Biochemist: The target is a ribosomal protein eL8/eL30/eS12/Gadd45 domain-containing protein from Eubacteriales.

Target sequence: MKDKVFNYLGLAARGRLIVNGYNTCIFMAGKGKIKLIIMAEDLSENSAKKMIKLAKSRNIPYRVYGDKESLSHITGRTDSGIFGITDENITKVILEEIDHKKS

Starting antibody Fv, numbered sequentially along each chain: VH: QVQLVQSGAEVKKPGASVKVSCKASGYTSTGGAMHWVRQAPGQGLEWMGRIAISTGITKYAPRLQDRVTMTRDTSTSTVYMELSSLRSEDTAVYYCARLDATDKGIELYWGQGTTVTVSS VL: DVVMTQSPLSLPVTLGQPASISCKSSQSLVDSDGDNYLNWFQQRPGQSPRRLIYEASYRASGVPDRFSGSGSGTDFTLKISRVEAEDVGVYYCMQNLQTPYTFGQGTRLEIK

Predicted structure:
């Protein structure tokens, strides 16, 4: 599927500008390194609730996008429903693409 | 706050198709999925499938996948469920339900239901 | 498909008394992180379903604390500590670990 958001996520993964998993995202957010959190729509609700609480407490933008299968495929990260973007420039373009689709 | 409003009741003959709409308002996130669940008279609930709002990716229940199509129109915040080759056993109330992220986690919102009656 | 089996299917209860509903799945509903993908819904007469419990034990927003869920893996329980008149309706368990998502048959709760 040709999806600009997925393409940017793939680029972030290849550029080592993405981390995945709940514990890794918490650790990196504590270091101020997370610029955007992406959660799969089929992520467990408990995990999503905890991640949203963290994101809000640190003023990190967050979005629900894609599903575990699609996100894992495009990023090459096995069995993951939570992703942290560590780059401000890629964050900006991903947010613009996700938010453009709302119109 | 978040509201899901469905199209009105329908009466159809066997072999016809029906298309039910579900319009969302009062947004809390940019993504999520719209699910469809039906309930035949006096029966339990059956999950029909879902459509991811942002991507349009669908998953359908295998029993229905030959006859169901879900689409979305992001410009009107509306999702459609179309069921073809209708049979009398498709008589049911059809619900849309949205699983959406909020500051409390993921919340589940329901439409009011749409009655579809299939009779000859 | 994951088969969800509820018992009892009919549950007459005296007002103010506890009620308990069992739900068994044909396979484990626990993911690799230990989360149980089991939900409980209430449907009052003439209404859309309402979620009571998600992930086996978490109450949904606005649900009174007399409702509680427990269990893990394949065996789950919904409890109402003191049944009130407004609790009349049909209760469904549902798994959302894998598609197709599946519901139990429903348990009809009545005041006797």
């Amino acid at each position: 599927m040709k999806d600009k958001v997925f393409n940017y996520l793939g680029l972030a993964a290849r550029g080592r500008l993405i981390v995945n998993g709940y514990n890794t995202c918490i650790f990196m957010a504590g270091k101020g390194k997370i610029k955007l959190i992406i959660m799969a729509e089929d992520l467990s609700e408990n995990s999503a609730k905890k991640m949203i609480k963290l994101a809000k407490s640190r003023n990190i933008p967050y979005r629900v996008y894609g599903d575990k299968e699609s996100l894992s495929h495009i990023t090459g990260r096995t069995d993951s429903g939570i992703f942290g973007i560590t780059d401000e420039n890629i964050t900006k373009v991903i947010l613009e693409e996700i938010d453009h689709k709302k119109s | 706050q978040v509201q899901l409003v469905q199209s009105g009741a329908e009466v159809k003959k066997p072999g016809a198709s029906v298309k039910v709409s579900c319009k969302a308002s009062g947004y809390t996130s940019t993504g999520g999925a719209m699910h469809w669940v039906r309930q035949a008279p006096g029966q339990g609930l059956e999950w029909m499938g879902r459509i991811a709002i942002s991507t349009g990716i669908t998953k359908y229940a295998p029993r229905l996948q030959d006859r169901v199509t879900m689409t979305r129109d992001t410009s009107t915040s509306t999702v459609y469920m179309e069921l073809s080759s209708l049979r009398s056993e498709d008589t049911a109330v059809y619900y849309c339900a949205r699983l959406d992220a909020t500051d409390k986690g993921i919340e589940l919102y329901w439409g009011q239901g749409t009655t579809v009656t299939v009779s000859s | 498909d994951v088969v969800m089996t509820q018992s009892p299917l009919s549950l007459p209860v005296t007002l103010g008394q506890p009620a308990s509903i069992s739900c068994k799945s044909s396979q484990s509903l626990v993911d690799s992180d230990g989360d149980n993908y089991l939900n409980w819904f209430q449907q009052r007469p003439g209404q859309s379903p309402r979620r009571l419990i998600y992930e086996a034990s978490y109450r949904a927003s606005g649900v009174p604390d007399r409702f509680s869920g427990s269990g893990s893996g394949t065996d789950f329980t919904l409890k109402i500590s003191r049944v009130e008149a407004e609790d009349v309706g049909v209760y469904y368990c549902m798994q959302n670990l894998q598609t197709p998502y599946t519901f139990g048959q429903g348990t009809r709760l009545e005041i006797k």

Structural biologist: All the structures and binding effects we discuss are computed predictions, not measurements.

Biochemist: Is heavy-chain Gly31→Gln + Asp103→Thr likely to make the antibody stickier?

Structural biologist: No, predicted binding is about unchanged, so the parent stays. Gln31 rests against target Val64 and hydrogen-bonds to its backbone, where glycine only grazes it. But Thr103 gives up aspartate's packing on target Lys56, so gains and losses may cancel.

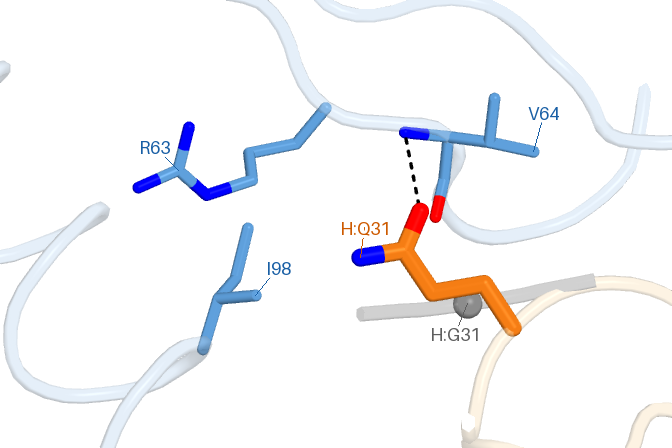
Heavy-chain Gly31→Gln near target Arg63, Val64 and Ile98, with the old residue gray, the new orange and the target blue. In every panel, a dashed line is a polar contact in that particular model; the text counts only contacts that most of the models share.

Biochemist: Does binding rise after light-chain Asp35→Asn + Glu55→Arg?

Structural biologist: No, it is predicted to fall sharply. In the parent, Asp35 hydrogen-bonds to target Ser44, and Glu55 to the backbone of target Glu45 and Asn46. Arginine cannot accept those backbone bonds, a plausible cause, but the mutant has no reliable placement to inspect.

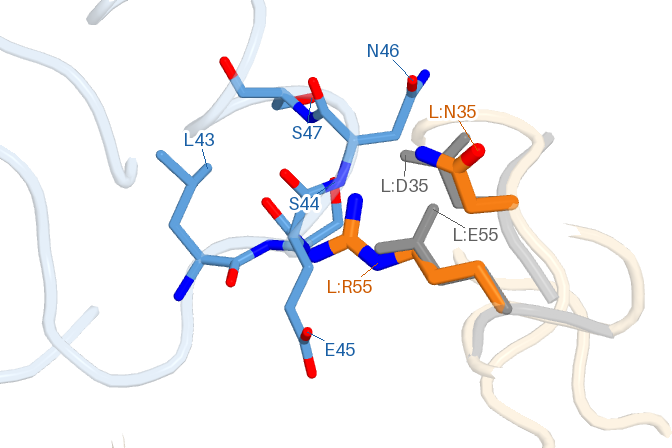
Light-chain Asp35→Asn + Glu55→Arg, overlaid on the parent's pose, beside target Leu43 through Ser47.

Biochemist: Does heavy-chain Ala52→Ser + Ser54→Asn compromise recognition?

Structural biologist: No, predicted recognition improves, and this becomes the parent. Ser52 hydrogen-bonds to target Glu41, which alanine hardly reaches, while Asn54 keeps the packing on target Tyr65. Heavy-chain Arg50 loses its salt bridge to that glutamate. The new hydroxyl may explain the gain, though neither mutation is tested alone.

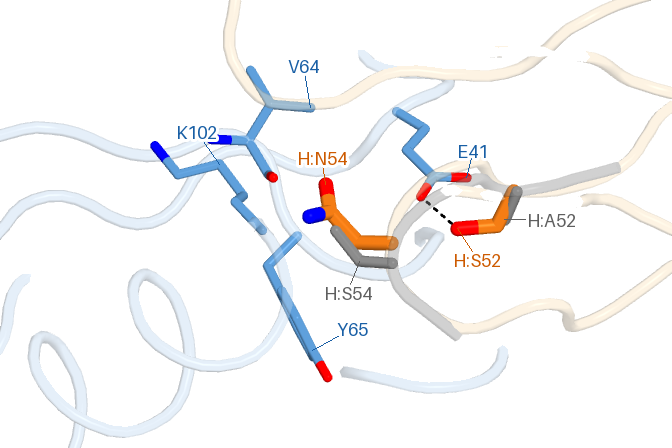
Heavy-chain Ala52→Ser + Ser54→Asn with target Glu41, Val64, Tyr65 and Lys102.

Biochemist: I'm curious whether light-chain Asp33→Arg + Asp35→Leu holds the target more firmly.

Structural biologist: No, about as firmly in the prediction, so we keep the parent. Leu35 forfeits hydrogen bonds to target Ser44, Asn46 and Ser47. Position 33, previously without a stable partner, now bonds to target Ser47, perhaps compensating.

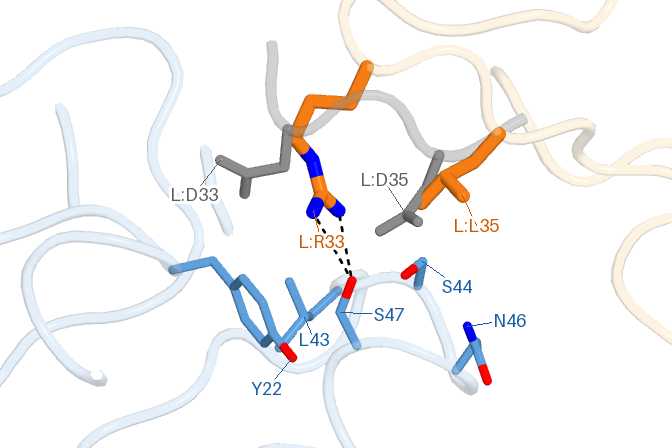
Light-chain Asp33→Arg + Asp35→Leu near target Ser44, Asn46 and Ser47.

Biochemist: Is heavy-chain Ile106→Thr predicted to improve on the parent?

Structural biologist: Yes, it is an improvement, and it carries forward. Isoleucine lies against target Glu45 and Lys49; threonine still packs on that glutamate and adds a hydrogen bond to it. A small polar side chain seems better suited to this charged patch.

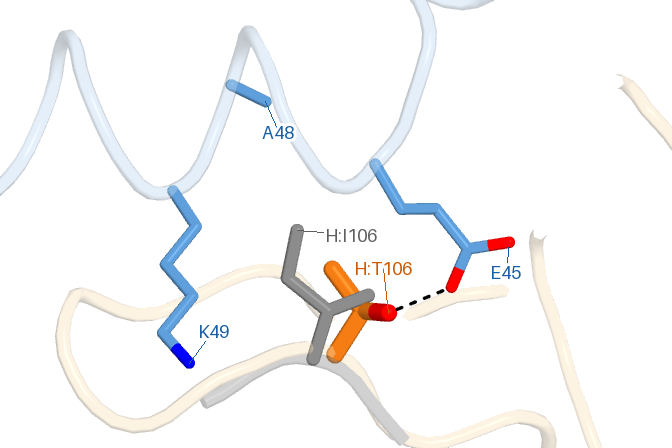
Heavy-chain Ile106→Thr with target Glu45, Ala48 and Lys49.

Biochemist: Can I order heavy-chain Ile53→Pro + Gly105→Gln without worrying about losing binding?

Structural biologist: Yes, binding is expected to hold steady, though the parent stays. Proline loses only a faint contact with target Glu41, and position 105 just brushes target Lys49 either way.

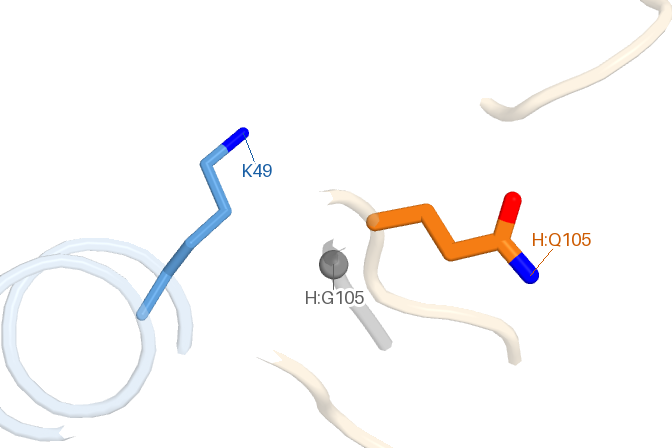
Heavy-chain Gly105→Gln beside target Lys49.

Biochemist: Is heavy-chain Ala101→Tyr likely to make the antibody stickier?

Structural biologist: Yes, it is predicted to be much stickier, and becomes the parent. Alanine in this CDR-H3 position merely grazes target Ile52. Tyrosine packs against target Ala48 and Val64 and hydrogen-bonds to the backbone of target Glu41. Its ring apparently fills hydrophobic space while its hydroxyl finds a polar anchor.

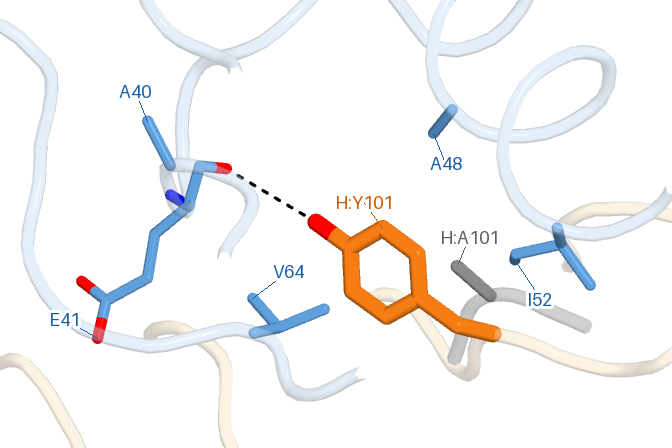
Heavy-chain Ala101→Tyr among target Ala40, Glu41, Ala48, Ile52 and Val64.

Biochemist: Tell me whether binding rises after light-chain Asp33→Glu.

Structural biologist: No, computed binding stays flat, and the parent stands. Aspartate only skims target Ser44 and Ser47, and the longer glutamate finds no lasting partner, so little seems at stake.

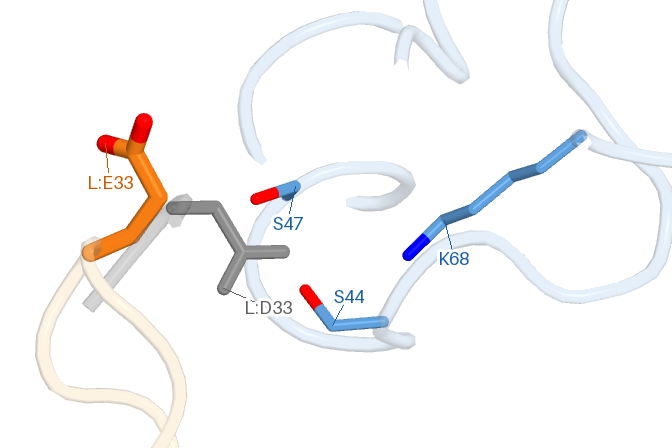
Light-chain Asp33→Glu near target Ser44, Ser47 and Lys68.

Biochemist: Does heavy-chain Tyr101→Ser + light-chain Tyr58→His compromise recognition?

Structural biologist: Yes, predicted recognition suffers badly. Ser101 loses the tyrosine's contacts with target Glu41, Ala48 and Val64. His58 scarcely meets target Asn46, where Tyr58 both packs and hydrogen-bonds. Given alanine's showing at 101, losing that ring probably matters, but the light-chain mutation may also contribute.

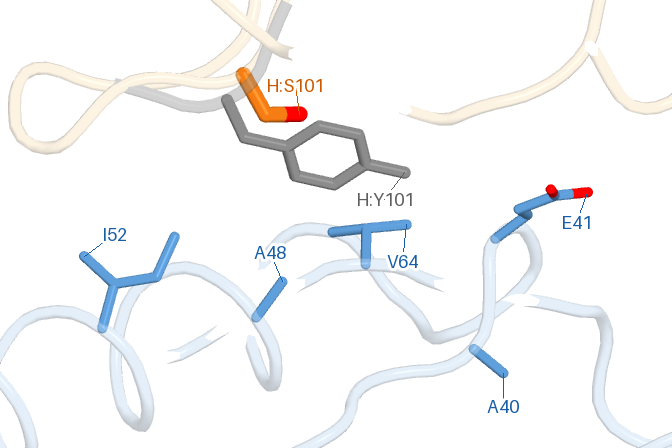
Heavy-chain Tyr101→Ser among target Ala40, Glu41, Ala48, Ile52 and Val64.

Biochemist: I wonder whether heavy-chain Ile57→Leu leaves the target more firmly bound.

Structural biologist: No, the modelled grip is about equal, so isoleucine stays. Both side chains sit against target Phe6, whose ring seems content with either hydrophobic shape.

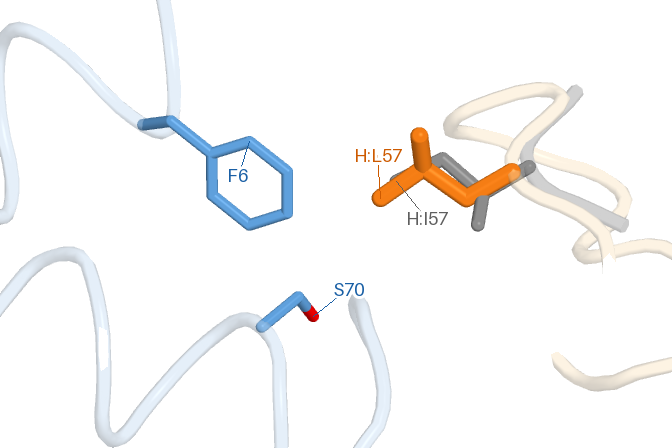
Heavy-chain Ile57→Leu with target Phe6 and Ser70.

Biochemist: Would you say light-chain Ser32→Tyr + Asp35→Ile is a predicted improvement?

Structural biologist: No, it is roughly equal and isn't kept. Tyr32 turns a glancing contact with target Asp79 into packing. Ile35 still leans on target Ser44 but lacks aspartate's hydrogen bonds. The added packing may offset that, or those bonds may be worth little.

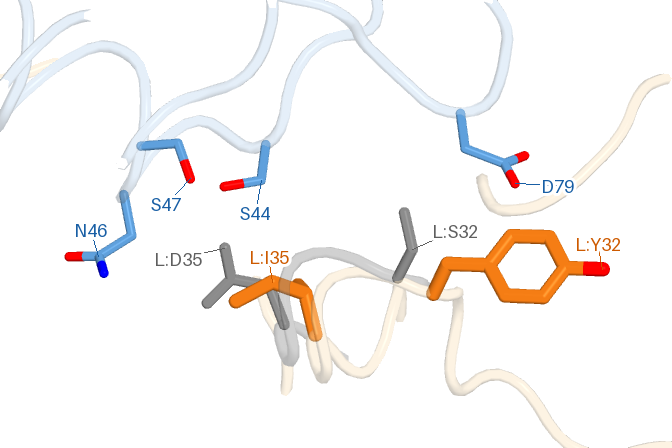
Light-chain Ser32→Tyr + Asp35→Ile near target Ser44, Asn46, Ser47 and Asp79.

Biochemist: Can I order heavy-chain Asn54→Asp without sacrificing binding?

Structural biologist: Yes, predicted binding holds level, and the parent remains. Aspartate keeps the contact with target Tyr65 and adds a salt bridge to target Lys102. The contacts don't explain why that brings no gain.

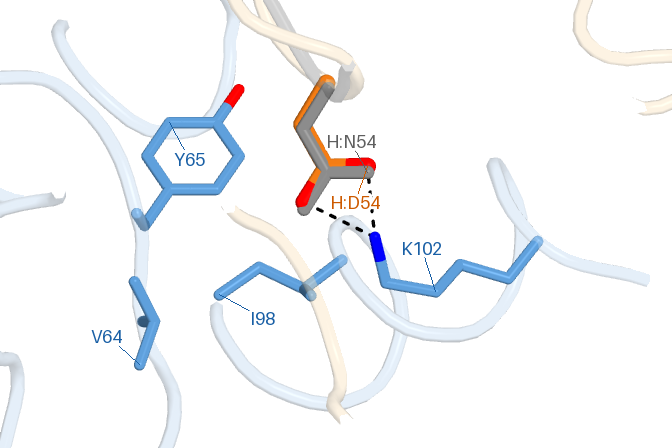
Heavy-chain Asn54→Asp with target Val64, Tyr65, Ile98 and Lys102.

Biochemist: Might heavy-chain Thr102→Ser make the antibody stickier?

Structural biologist: No, I expect little change, so threonine stays. Either residue only brushes target Ile52. Light-chain Tyr54 loses its hydrogen bond to target Lys49, apparently at little cost.

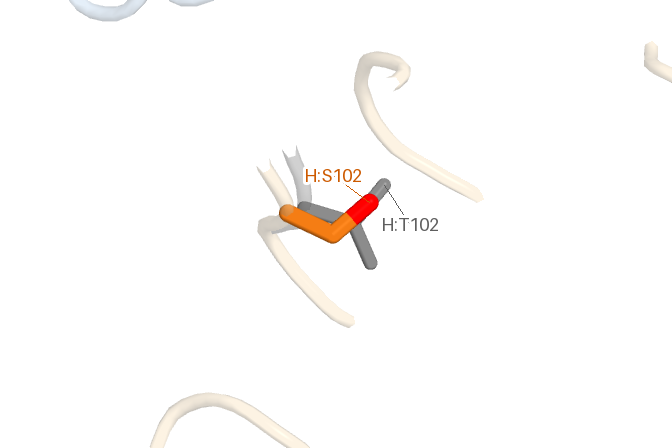
Heavy-chain Thr102→Ser, with no target residue close enough to draw.

Biochemist: Does binding rise with heavy-chain Thr106→Tyr + light-chain Glu55→Arg?

Structural biologist: No, predicted binding falls steeply. In the parent, Thr106 hydrogen-bonds to target Glu45, and Glu55 to the target backbone there. The mutant cannot be positioned with confidence, so its contacts are unknown. Both mutants containing Arg55 fare very poorly, which casts suspicion on it, though a bulky Tyr106 could also interfere.

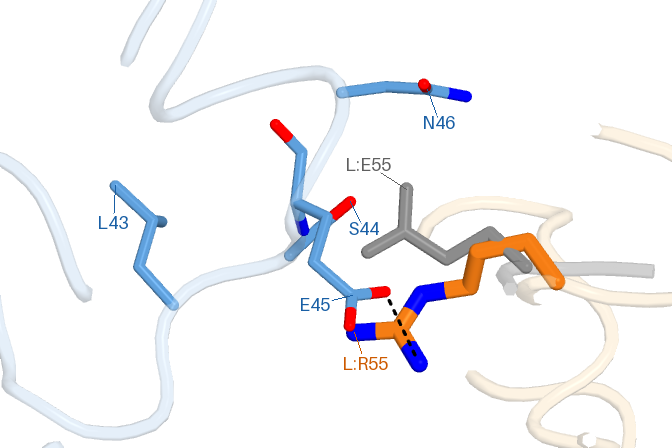
Light-chain Glu55→Arg beside target Leu43, Ser44, Glu45 and Asn46.

Biochemist: Does heavy-chain Thr55→Tyr compromise recognition?

Structural biologist: Yes, severely, according to the prediction. Threonine nestles against target Phe6 and Tyr65. Tyrosine keeps the latter but trades Phe6 for target Ile98, Lys101 and Lys102. Heavy-chain Thr30, Asn54 and Ile57 also lose their packing on target Lys102, Tyr65 and Phe6, respectively. Despite new contacts, the larger ring seems to push CDR-H2 out of its seat.

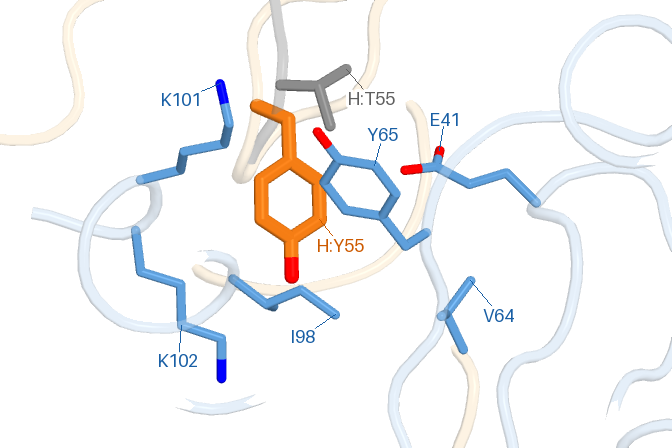
Heavy-chain Thr55→Tyr, with the parent overlaid on the mutant's pose, near target Tyr65, Ile98, Lys101 and Lys102.

Biochemist: Which design comes out best overall?

Structural biologist: The one carrying heavy-chain Ala52→Ser + Ser54→Asn + Ala101→Tyr + Ile106→Thr. It is predicted to bind far better than the start, with a confidently modelled interface.

Its sequence: VH: QVQLVQSGAEVKKPGASVKVSCKASGYTSTGGAMHWVRQAPGQGLEWMGRISINTGITKYAPRLQDRVTMTRDTSTSTVYMELSSLRSEDTAVYYCARLDYTDKGTELYWGQGTTVTVSS VL: DVVMTQSPLSLPVTLGQPASISCKSSQSLVDSDGDNYLNWFQQRPGQSPRRLIYEASYRASGVPDRFSGSGSGTDFTLKISRVEAEDVGVYYCMQNLQTPYTFGQGTRLEIK

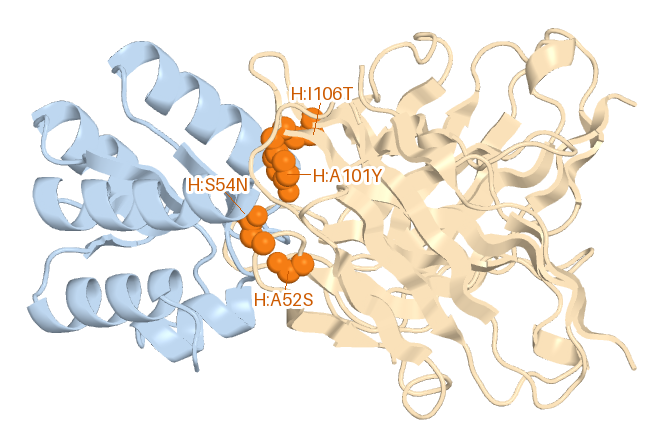
The final complex, with the target pale blue, the antibody pale orange and side chains differing from the start as orange spheres.

Biochemist: So what does this target want from a binder?

Structural biologist: On the heavy chain, the predictions favor tyrosine at 101 against target Ala48 and Val64, and small, polar threonine at 106 beside target Glu45. They favor Ser52 and Asn54 as a pair, facing target Glu41 and Tyr65, with aspartate also tolerated at 54. Near target Phe6, they favor compact Thr55 and either isoleucine or leucine at 57.

On the light chain, they favor keeping Glu55 as a hydrogen-bond acceptor for the backbone of target Glu45 and Asn46, with Tyr58 alongside, although that evidence comes from paired mutations. Light-chain positions 33 and 35 appear more forgiving.

They argue against a bulky ring at heavy-chain 55, a small residue at heavy-chain 101 and, probably, arginine at light-chain 55.